# Changing an antibody interface on a ComEA family protein

The surface covered by this antibody Fv is a patch of short helices and glycine-rich loops, with exposed backbone lying among acidic, basic and hydrophobic side chains. It belongs to a ComEA family DNA-binding protein from Nonomuraea. Every structure and outcome here reflects a computed prediction, not an experimental measurement.

Target sequence: MVAAAPAVLDLNTATPEQLEELPGVGEVLAARIAEFRTTHGGFRSVEQLREVSGIGDRKYAELKDKVRV

Starting Fv: VH: EVQLQQSGAELVKPGASVKLSCKASGYTFTDYAMYWVKQRPGQGPEWIGEIKPRIDIAKFNEKFKSKATLTVDKSSSTAYIQLSSLTSEDSAVYYCSSRDDDSDENSPLEYWGQGTTLTVSS VL: DVVMTQTPKFLLVSAGDRVTITCKASQSVSRGIAWYQQKPGQSPKLLIYYASNRHTGVPDRFTGSGYGTDFTFTISAVQAEDLAVYFCQQNLRIPLTFGGGTKLEIK

Computed backbone of the complex, before any changes:
């Protein structure tokens, strides 16, 4: 069996439960990410996480390599 | 100690514009998001919008999108709200409030300015 | 928009009484609820966040509970300095929305 690389979470398809597995992301922040996705027609770049309330430079740095668009 | 010092009371005529300021101290300005809240007497507060100084991007309550413009001056650690086409409905106390941009998802509006009273009078 | 319906609008109580204030959200906000105290002539002060967590320095007599759409704020033994307007606020969905407030007076 080939060892799988750590999964990178797709911001545009991830469930709230999958988002909650991200570091520093609980129930409320997961909901805000999902709402951003809905109101903006999806994420066009990972950097847009910084537009979500509660995700600043420090949290973005923790998340940017664990997610994709 | 964190302080949000807001500009003084304003008395303006209908149709004019006004720019209110909120100077922050006691924390790194670009690490905190700035919120603006409108409160009329006897009513619950209304959220106007949020601006993140680091990325200079604002988001708004749809009700206020055409009324309010949010800006920051990072060099003076000051946030501004400009209110346009003023009517008597805009008479209120306006608060700035801030929270850590990387806040615990549980942390709401933690620090508040003293408020600026805007009176729109014909 | 999530409508926050806060009741009661007004309470007149005696020192030592238990006070209960409720907020109902028009749609689920999970635990994304905060409670603020606004004393006369002052700006709001954060008391409770994430439905039930007390902010630093807030006395134990202030408690919050609830999940989803129904939230309760309680003062277990009201003191004279608790005279204020109290607001709930949801911070999960844009726009952020507040309850209409509860004015608490102590006789």
């Amino acid at each position: 069996m080939v060892a799988a690389a750590p999964a990178v979470l797709d911001l545009n398809t991830a469930t709230p439960e999958q988002l909650e597995e991200l570091p520093g992301v609980g129930e409320v922040l997961a909901a805000r990410i999902a709402e951003f996705r809905t109101t903006h027609g999806g994420f066009r770049s990972v950097e847009q996480l910084r537009e979500v309330s509660g995700i600043g430079d420090r949290k973005y740095a923790e998340l940017k390599d664990k997610v994709r668009v | 100690e964190v302080q949000l010092q807001q500009s003084g009371a304003e008395l303006v005529k209908p149709g004019a514009s006004v720019k209110l300021s909120c100077k922050a101290s006691g924390y790194t300005f670009t690490d905190y998001a700035m919120y603006w809240v409108k409160q009329r007497p006897g009513q619950g507060p209304e959220w106007i919008g949020e601006i993140k100084p680091r990325i200079d991007i604002a988001k708004f309550n749809e009700k206020f999108k055409s009324k309010a413009t949010l800006t920051v001056d990072k060099s003076s650690s000051t946030a501004y709200i400009q209110l346009s086409s003023l009517t008597s409905e805009d008479s209120a106390v306006y608060y700035c409030s801030s929270r850590d941009d990387d806040s615990d998802e549980n942390s709401p509006l933690e620090y508040w300015g003293q408020g600026t009273t805007l009176t729109v009078s014909s | 928009d999530v409508v926050m319906t806060q009741t009661p609008k007004f309470l007149l109580v005696s020192a030592g009484d238990r006070v209960t204030i409720t907020c109902k959200a028009s749609q689920s906000v999970s635990r994304g609820i905060a409670w603020y105290q606004q004393k006369p002539g002052q700006s709001p002060k954060l008391l409770i966040y994430y439905a039930s967590n007390r902010h630093t320095g807030v006395p134990d007599r202030f408690t919050g509970s609830g999940y989803g759409t129904d939230f309760t704020f309680t003062i277990s033994a009201v003191q004279a300095e608790d005279l204020a307007v109290y607001f709930c606020q949801q911070n999960l969905r844009i726009p952020l929305t507040f309850g209409g407030g509860t004015k608490l007076e102590i006789k």

Numbering is sequential along each chain. Each round was compared with the reference, the best design up to that point.

## 1. Light-chain I94Q

Light-chain I94, which only grazed target E35, became glutamine. The design ranked about the same and was set aside. Q94 hydrogen-bonded to target S53, but heavy-chain E105 lost touch with target L29, perhaps cancelling the gain.

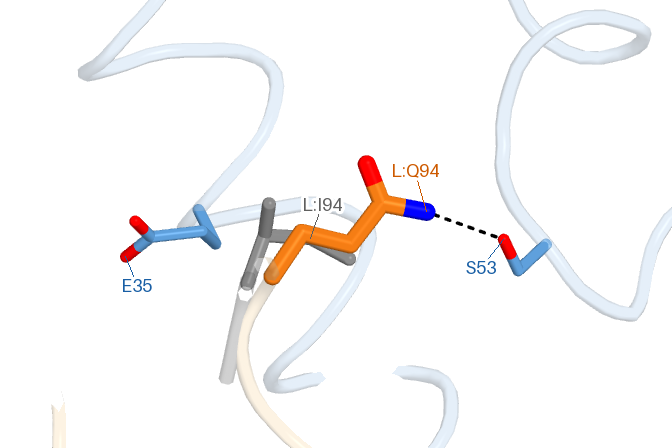
Light-chain I94Q beside target E35 and S53, with the old side chain gray, the new one orange and target residues blue. In every panel, a dashed line is a polar contact in that particular model; the text counts only contacts that most of the models share.

## 2. Heavy-chain R54T, I55S and D102S

Heavy-chain R54 formed a salt bridge with target D57, and heavy-chain I55 rested on target R50 and E51. Heavy-chain D102 bound the backbone of target G56, R58 and K59 and paired with R58's charge. With all three shortened or neutralized, the design ranked far worse and could not be placed reliably. Losing both charge pairs is a plausible cause, though no change was isolated.

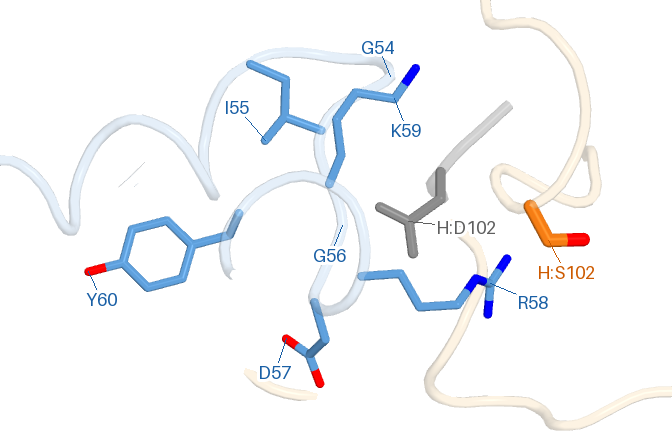
Heavy-chain D102S, laid onto the reference pose, with target G54 through Y60.

## 3. Heavy-chain I55Q and light-chain Y50M

Heavy-chain I55 lay against target R50 and E51, while light-chain Y50 had no consistent contact. This pair ranked worse. Q55 kept R50 and hydrogen-bonded to target D57 but left E51, and M50 met target V28. The added contacts may not have compensated for the lost isoleucine packing.

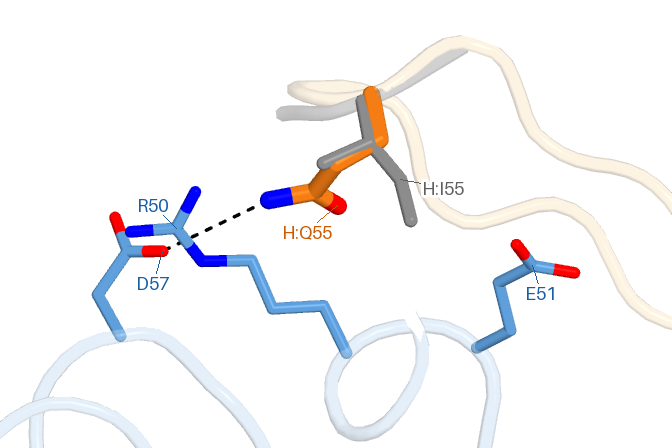
Heavy-chain I55Q with target R50, E51 and D57.

## 4. Heavy-chain Y35A and I57Y

Heavy-chain Y35 brushed target S53, and heavy-chain I57 packed against target E51. The variant ranked far worse, with no trustworthy binding pose. Removing one ring may have undermined the antibody's loops, or adding the other may have crowded the target.

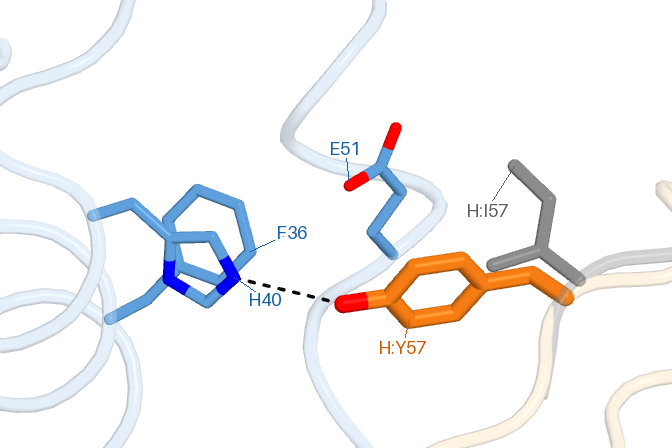
Heavy-chain I57Y with target F36, H40 and E51.

## 5. Heavy-chain P108A with light-chain R31K and I94Q

Neither heavy-chain P108 nor light-chain R31 held a steady target contact, and light-chain I94 skimmed target E35. Together the changes ranked better and became the reference. A108 stayed clear, K31 lightly met target E27 and V28, and Q94 grazed target E35 and S53. These faint contacts do not explain the gain. Since I94Q alone had been neutral, the other changes probably contributed.

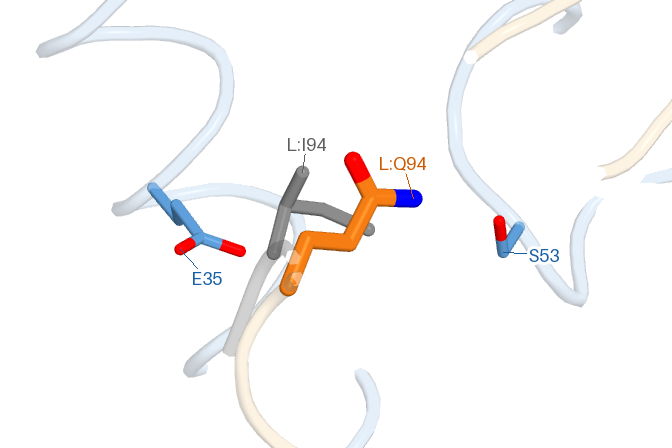
Light-chain I94Q with target E35 and S53.

## 6. Heavy-chain K59Q and S103T

Heavy-chain K59 hydrogen-bonded to the backbone of target E51, and heavy-chain S103 had no lasting contact. The ranking was essentially unchanged, so the reference stood. Q59 made the same bond, suggesting that a neutral donor can serve here, while T103 only skimmed target G54 and K59.

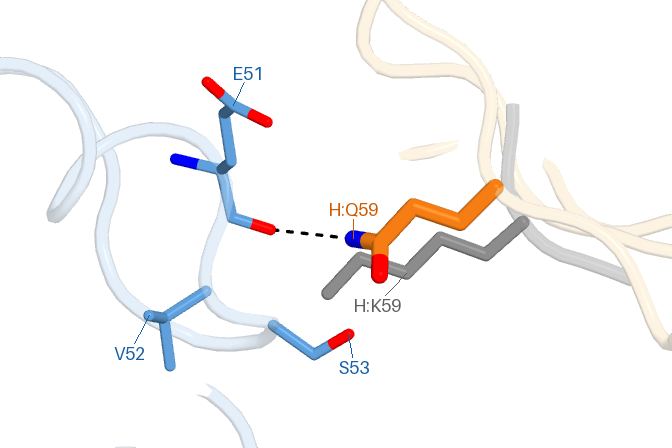
Heavy-chain K59Q with target E51, V52 and S53.

## 7. Heavy-chain N106D

Heavy-chain N106, in CDR-H3, had no regular partner on the target. As aspartate it ranked better and was carried forward. D106 formed a salt bridge with target R32, and light-chain N91 gained a hydrogen bond there too. Heavy-chain R99 lay close to that arginine, so the acid probably eased a crowding of positive charge. The gain came even though heavy-chain D100 and D102 lost their salt bridges to target R58.

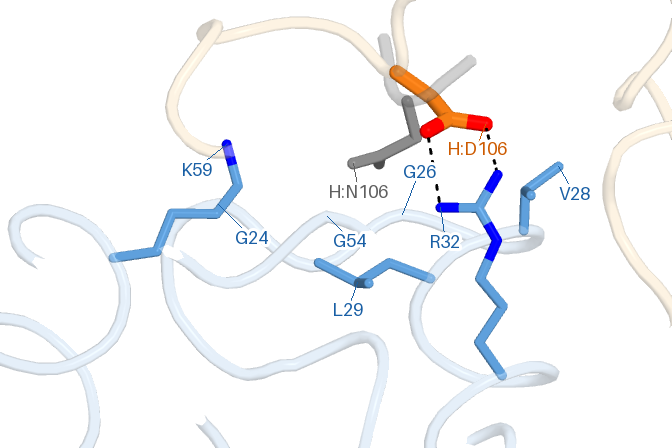
Heavy-chain N106D with target R32 and nearby residues, including V28, L29 and G54.

## 8. Heavy-chain M34I and R99F with light-chain Q94G

Heavy-chain M34 made no steady contact, heavy-chain R99 sat near the like charge of target R32, and light-chain Q94 bonded through its backbone to target E35. The combination ranked far worse. I34 stayed away from the target, F99 lay on target G54, and G94 kept the backbone bond. However, heavy-chain D106 lost target R32. Despite the apparent repulsion, R99 may have helped organize the acidic CDR-H3.

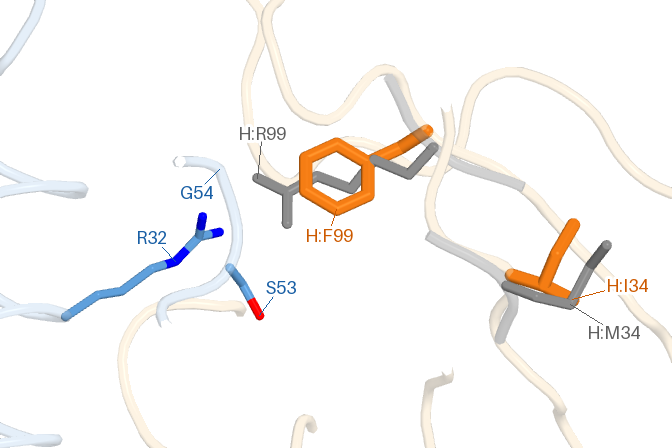
Heavy-chain R99F and M34I with target R32, S53 and G54.

## 9. Heavy-chain R99N, D101L and D104F

Heavy-chain R99 neighbored target R32, heavy-chain D101 hydrogen-bonded to the backbone of target G54 and G56, and heavy-chain D104 grazed target K59. Replacing them gave a design that ranked far worse. N99 had no stable contact, L101 merely rested on G56, and F104 still just grazed K59. Salt bridges to target R58 returned, but heavy-chain D106 again lost target R32. That fits a structural role for R99, although the lost D101 bonds could also be responsible.

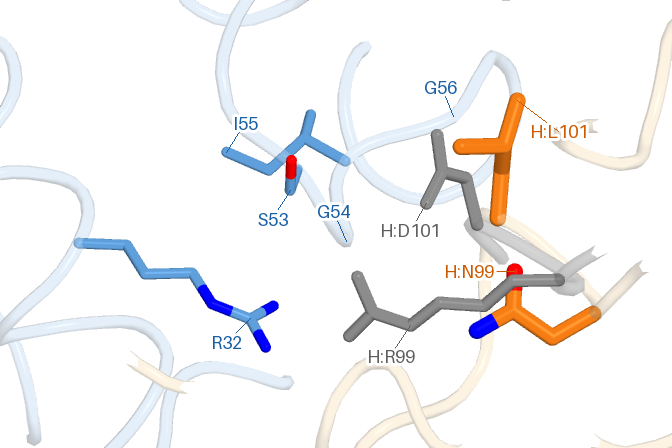
Heavy-chain D101L and R99N with target R32 and S53 through G56.

## 10. Heavy-chain S107F and light-chain P95R

Neither heavy-chain S107 nor light-chain P95 consistently reached the target. The pair ranked better and became the reference. F107 settled against target V28, L29, R32, S53 and G54, while R95 made no steady contact. Heavy-chain D102 regained its salt bridge to target R58, and heavy-chain R99 no longer crowded target R32. The ring probably filled a partly hydrophobic space between helix and loop that serine left empty.

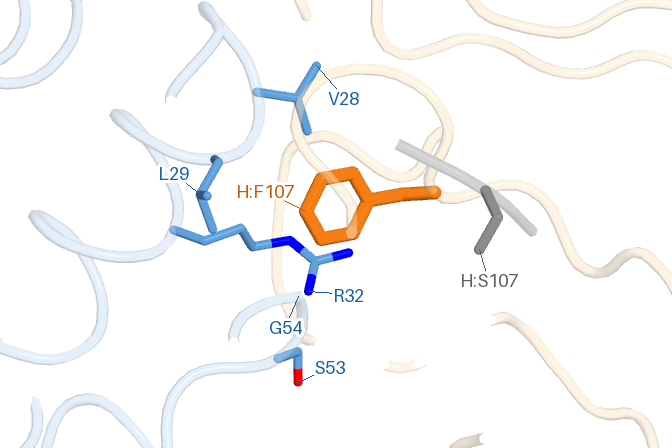
Heavy-chain S107F with target V28, L29, R32, S53 and G54.

## 11. Heavy-chain D102P and light-chain N91G

Heavy-chain D102 gripped target G56, R58 and K59, and the backbone of light-chain N91 bonded to target R32. The result ranked far worse, and its placement was uncertain. Proline, like the earlier serine, lacks the carboxylate suited to this basic stretch and its backbone amides, but the glycine may share the blame.

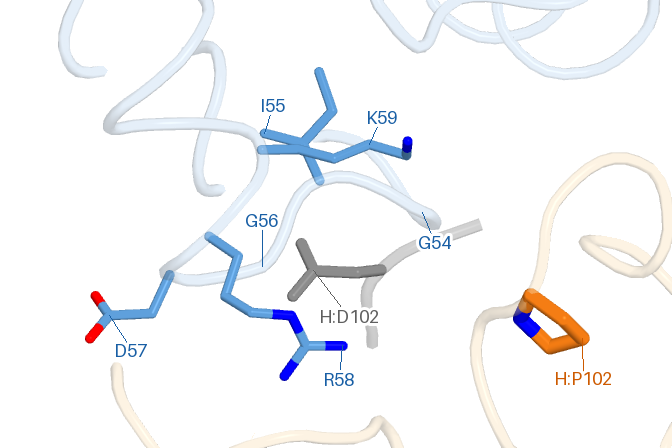
Heavy-chain D102P, laid onto the reference pose, with target G54 through K59.

## 12. Light-chain R93L

In the reference, light-chain R93 formed a salt bridge with target E35. Leucine ranked worse. It still packed on E35, and light-chain Q94 gained contacts, but heavy-chain D102 lost its bridge to target R58. Hydrophobic contact seems a poor substitute for a counter-charge at this glutamate.

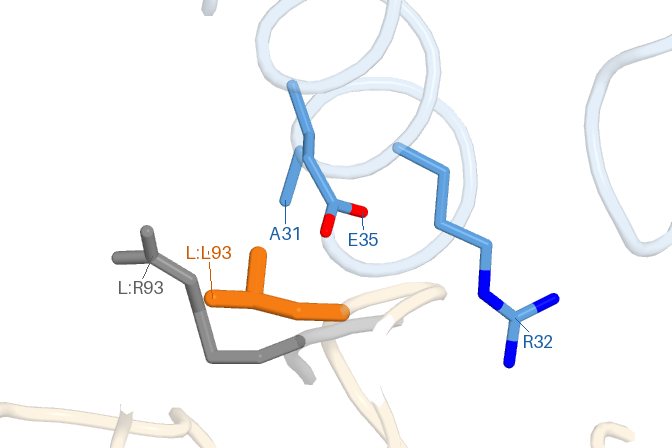
Light-chain R93L with target A31, R32 and E35.

## 13. Heavy-chain F107S

Heavy-chain F107, nestled among target V28, L29, R32, S53 and G54, went back to serine. The reversal ranked worse. S107 held no contact, and heavy-chain R99 again approached target R32. Because light-chain R95 remained, this isolated a benefit of the phenylalanine, most likely its packing.

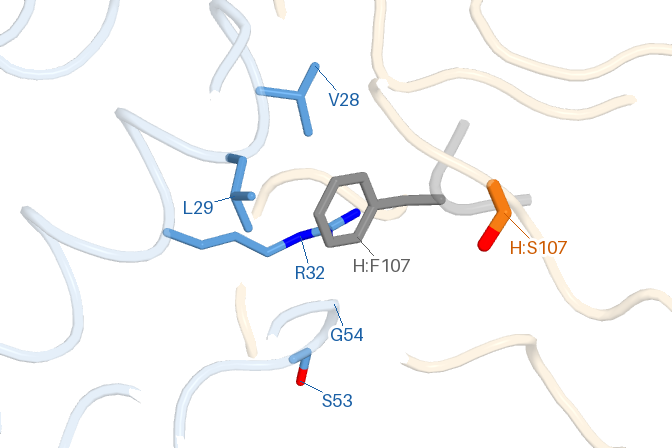
Heavy-chain F107S with target V28, L29, R32, S53 and G54.

## 14. Heavy-chain S103D with light-chain S30H and N91G

Heavy-chain S103 shared a backbone hydrogen bond with target G54, while light-chain S30 and N91 bonded to target E27 and R32, respectively. This set ranked far worse. H30 and G91 kept those partners, but D103's backbone switched to target K59, and heavy-chain D104 left target G24, V25 and L29. A displaced CDR-H3 is a plausible cause. Both designs containing N91G fared poorly, though it was never tested alone.

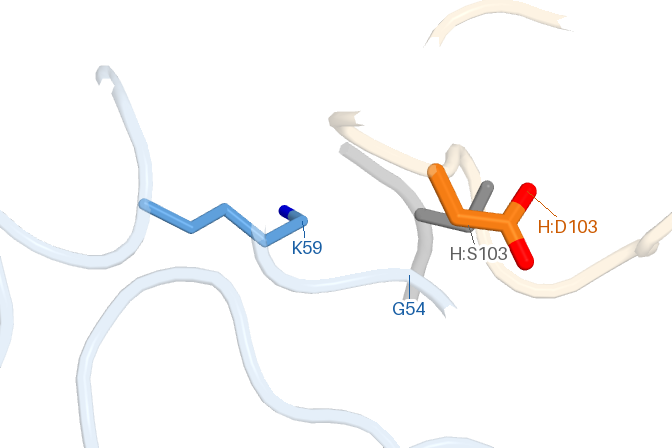
Heavy-chain S103D with target G54 and K59.

## 15. Heavy-chain R54W

Heavy-chain R54 lay against target D57 and paired with its charge. With tryptophan there, the design ranked far worse. W54 packed on target G56 and D57 without a salt bridge, and several CDR-H3 contacts slipped. The positive charge probably mattered, consistent with the earlier variant containing R54T.

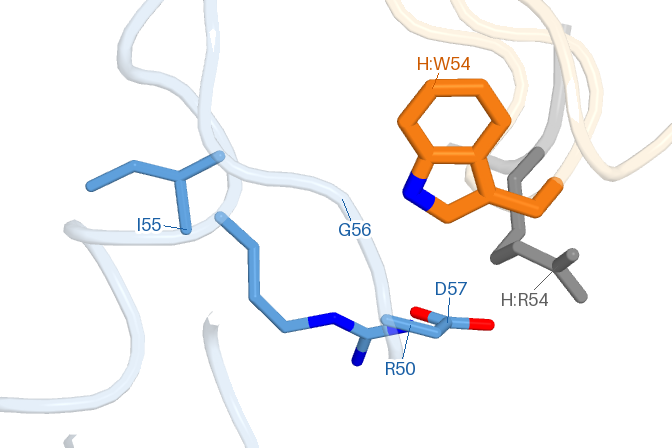
Heavy-chain R54W with target R50, I55, G56 and D57.

## The final design

The design from round 10 was the best overall, ranking far better than the start, with a confidently predicted interface. It carried heavy-chain N106D, S107F and P108A and light-chain R31K, I94Q and P95R.

Final Fv: VH: EVQLQQSGAELVKPGASVKLSCKASGYTFTDYAMYWVKQRPGQGPEWIGEIKPRIDIAKFNEKFKSKATLTVDKSSSTAYIQLSSLTSEDSAVYYCSSRDDDSDEDFALEYWGQGTTLTVSS VL: DVVMTQTPKFLLVSAGDRVTITCKASQSVSKGIAWYQQKPGQSPKLLIYYASNRHTGVPDRFTGSGYGTDFTFTISAVQAEDLAVYFCQQNLRQRLTFGGGTKLEIK

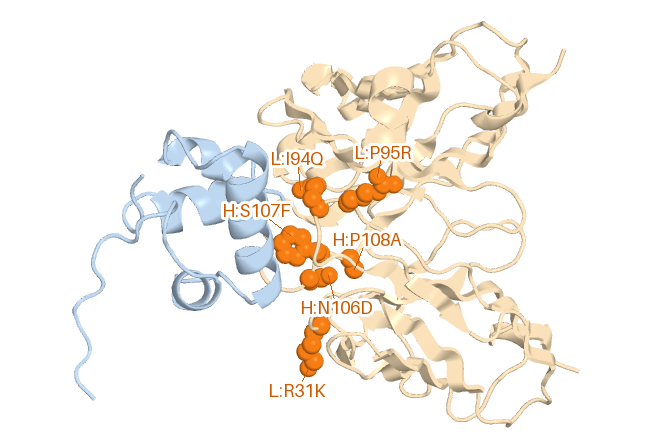
The final complex, with the target pale blue, the binder pale orange and side chains that differ from the start as orange spheres.

## What this target wants

The predictions favored a large hydrophobic side chain, here phenylalanine, at heavy-chain 107, against target V28, L29 and R32. They also favored arginines at heavy-chain 54 and light-chain 93, opposite target D57 and E35. Aspartate was preferred to asparagine at heavy-chain 106, although its bridge to target R32 did not persist in the final model.

With less direct evidence, they favored keeping the acidic CDR-H3 stretch from heavy-chain D100 to D104, especially D102 against target G56, R58 and K59. The same held for heavy-chain I55 and I57 packing near target E51. Heavy-chain E50 and K52 bonded to the target's R50 to I55 segment but were never varied.

The clearest thing to avoid was trading a charge pair for hydrophobic bulk. Replacing heavy-chain R99 or light-chain N91 also looked risky, though both were changed only alongside other residues.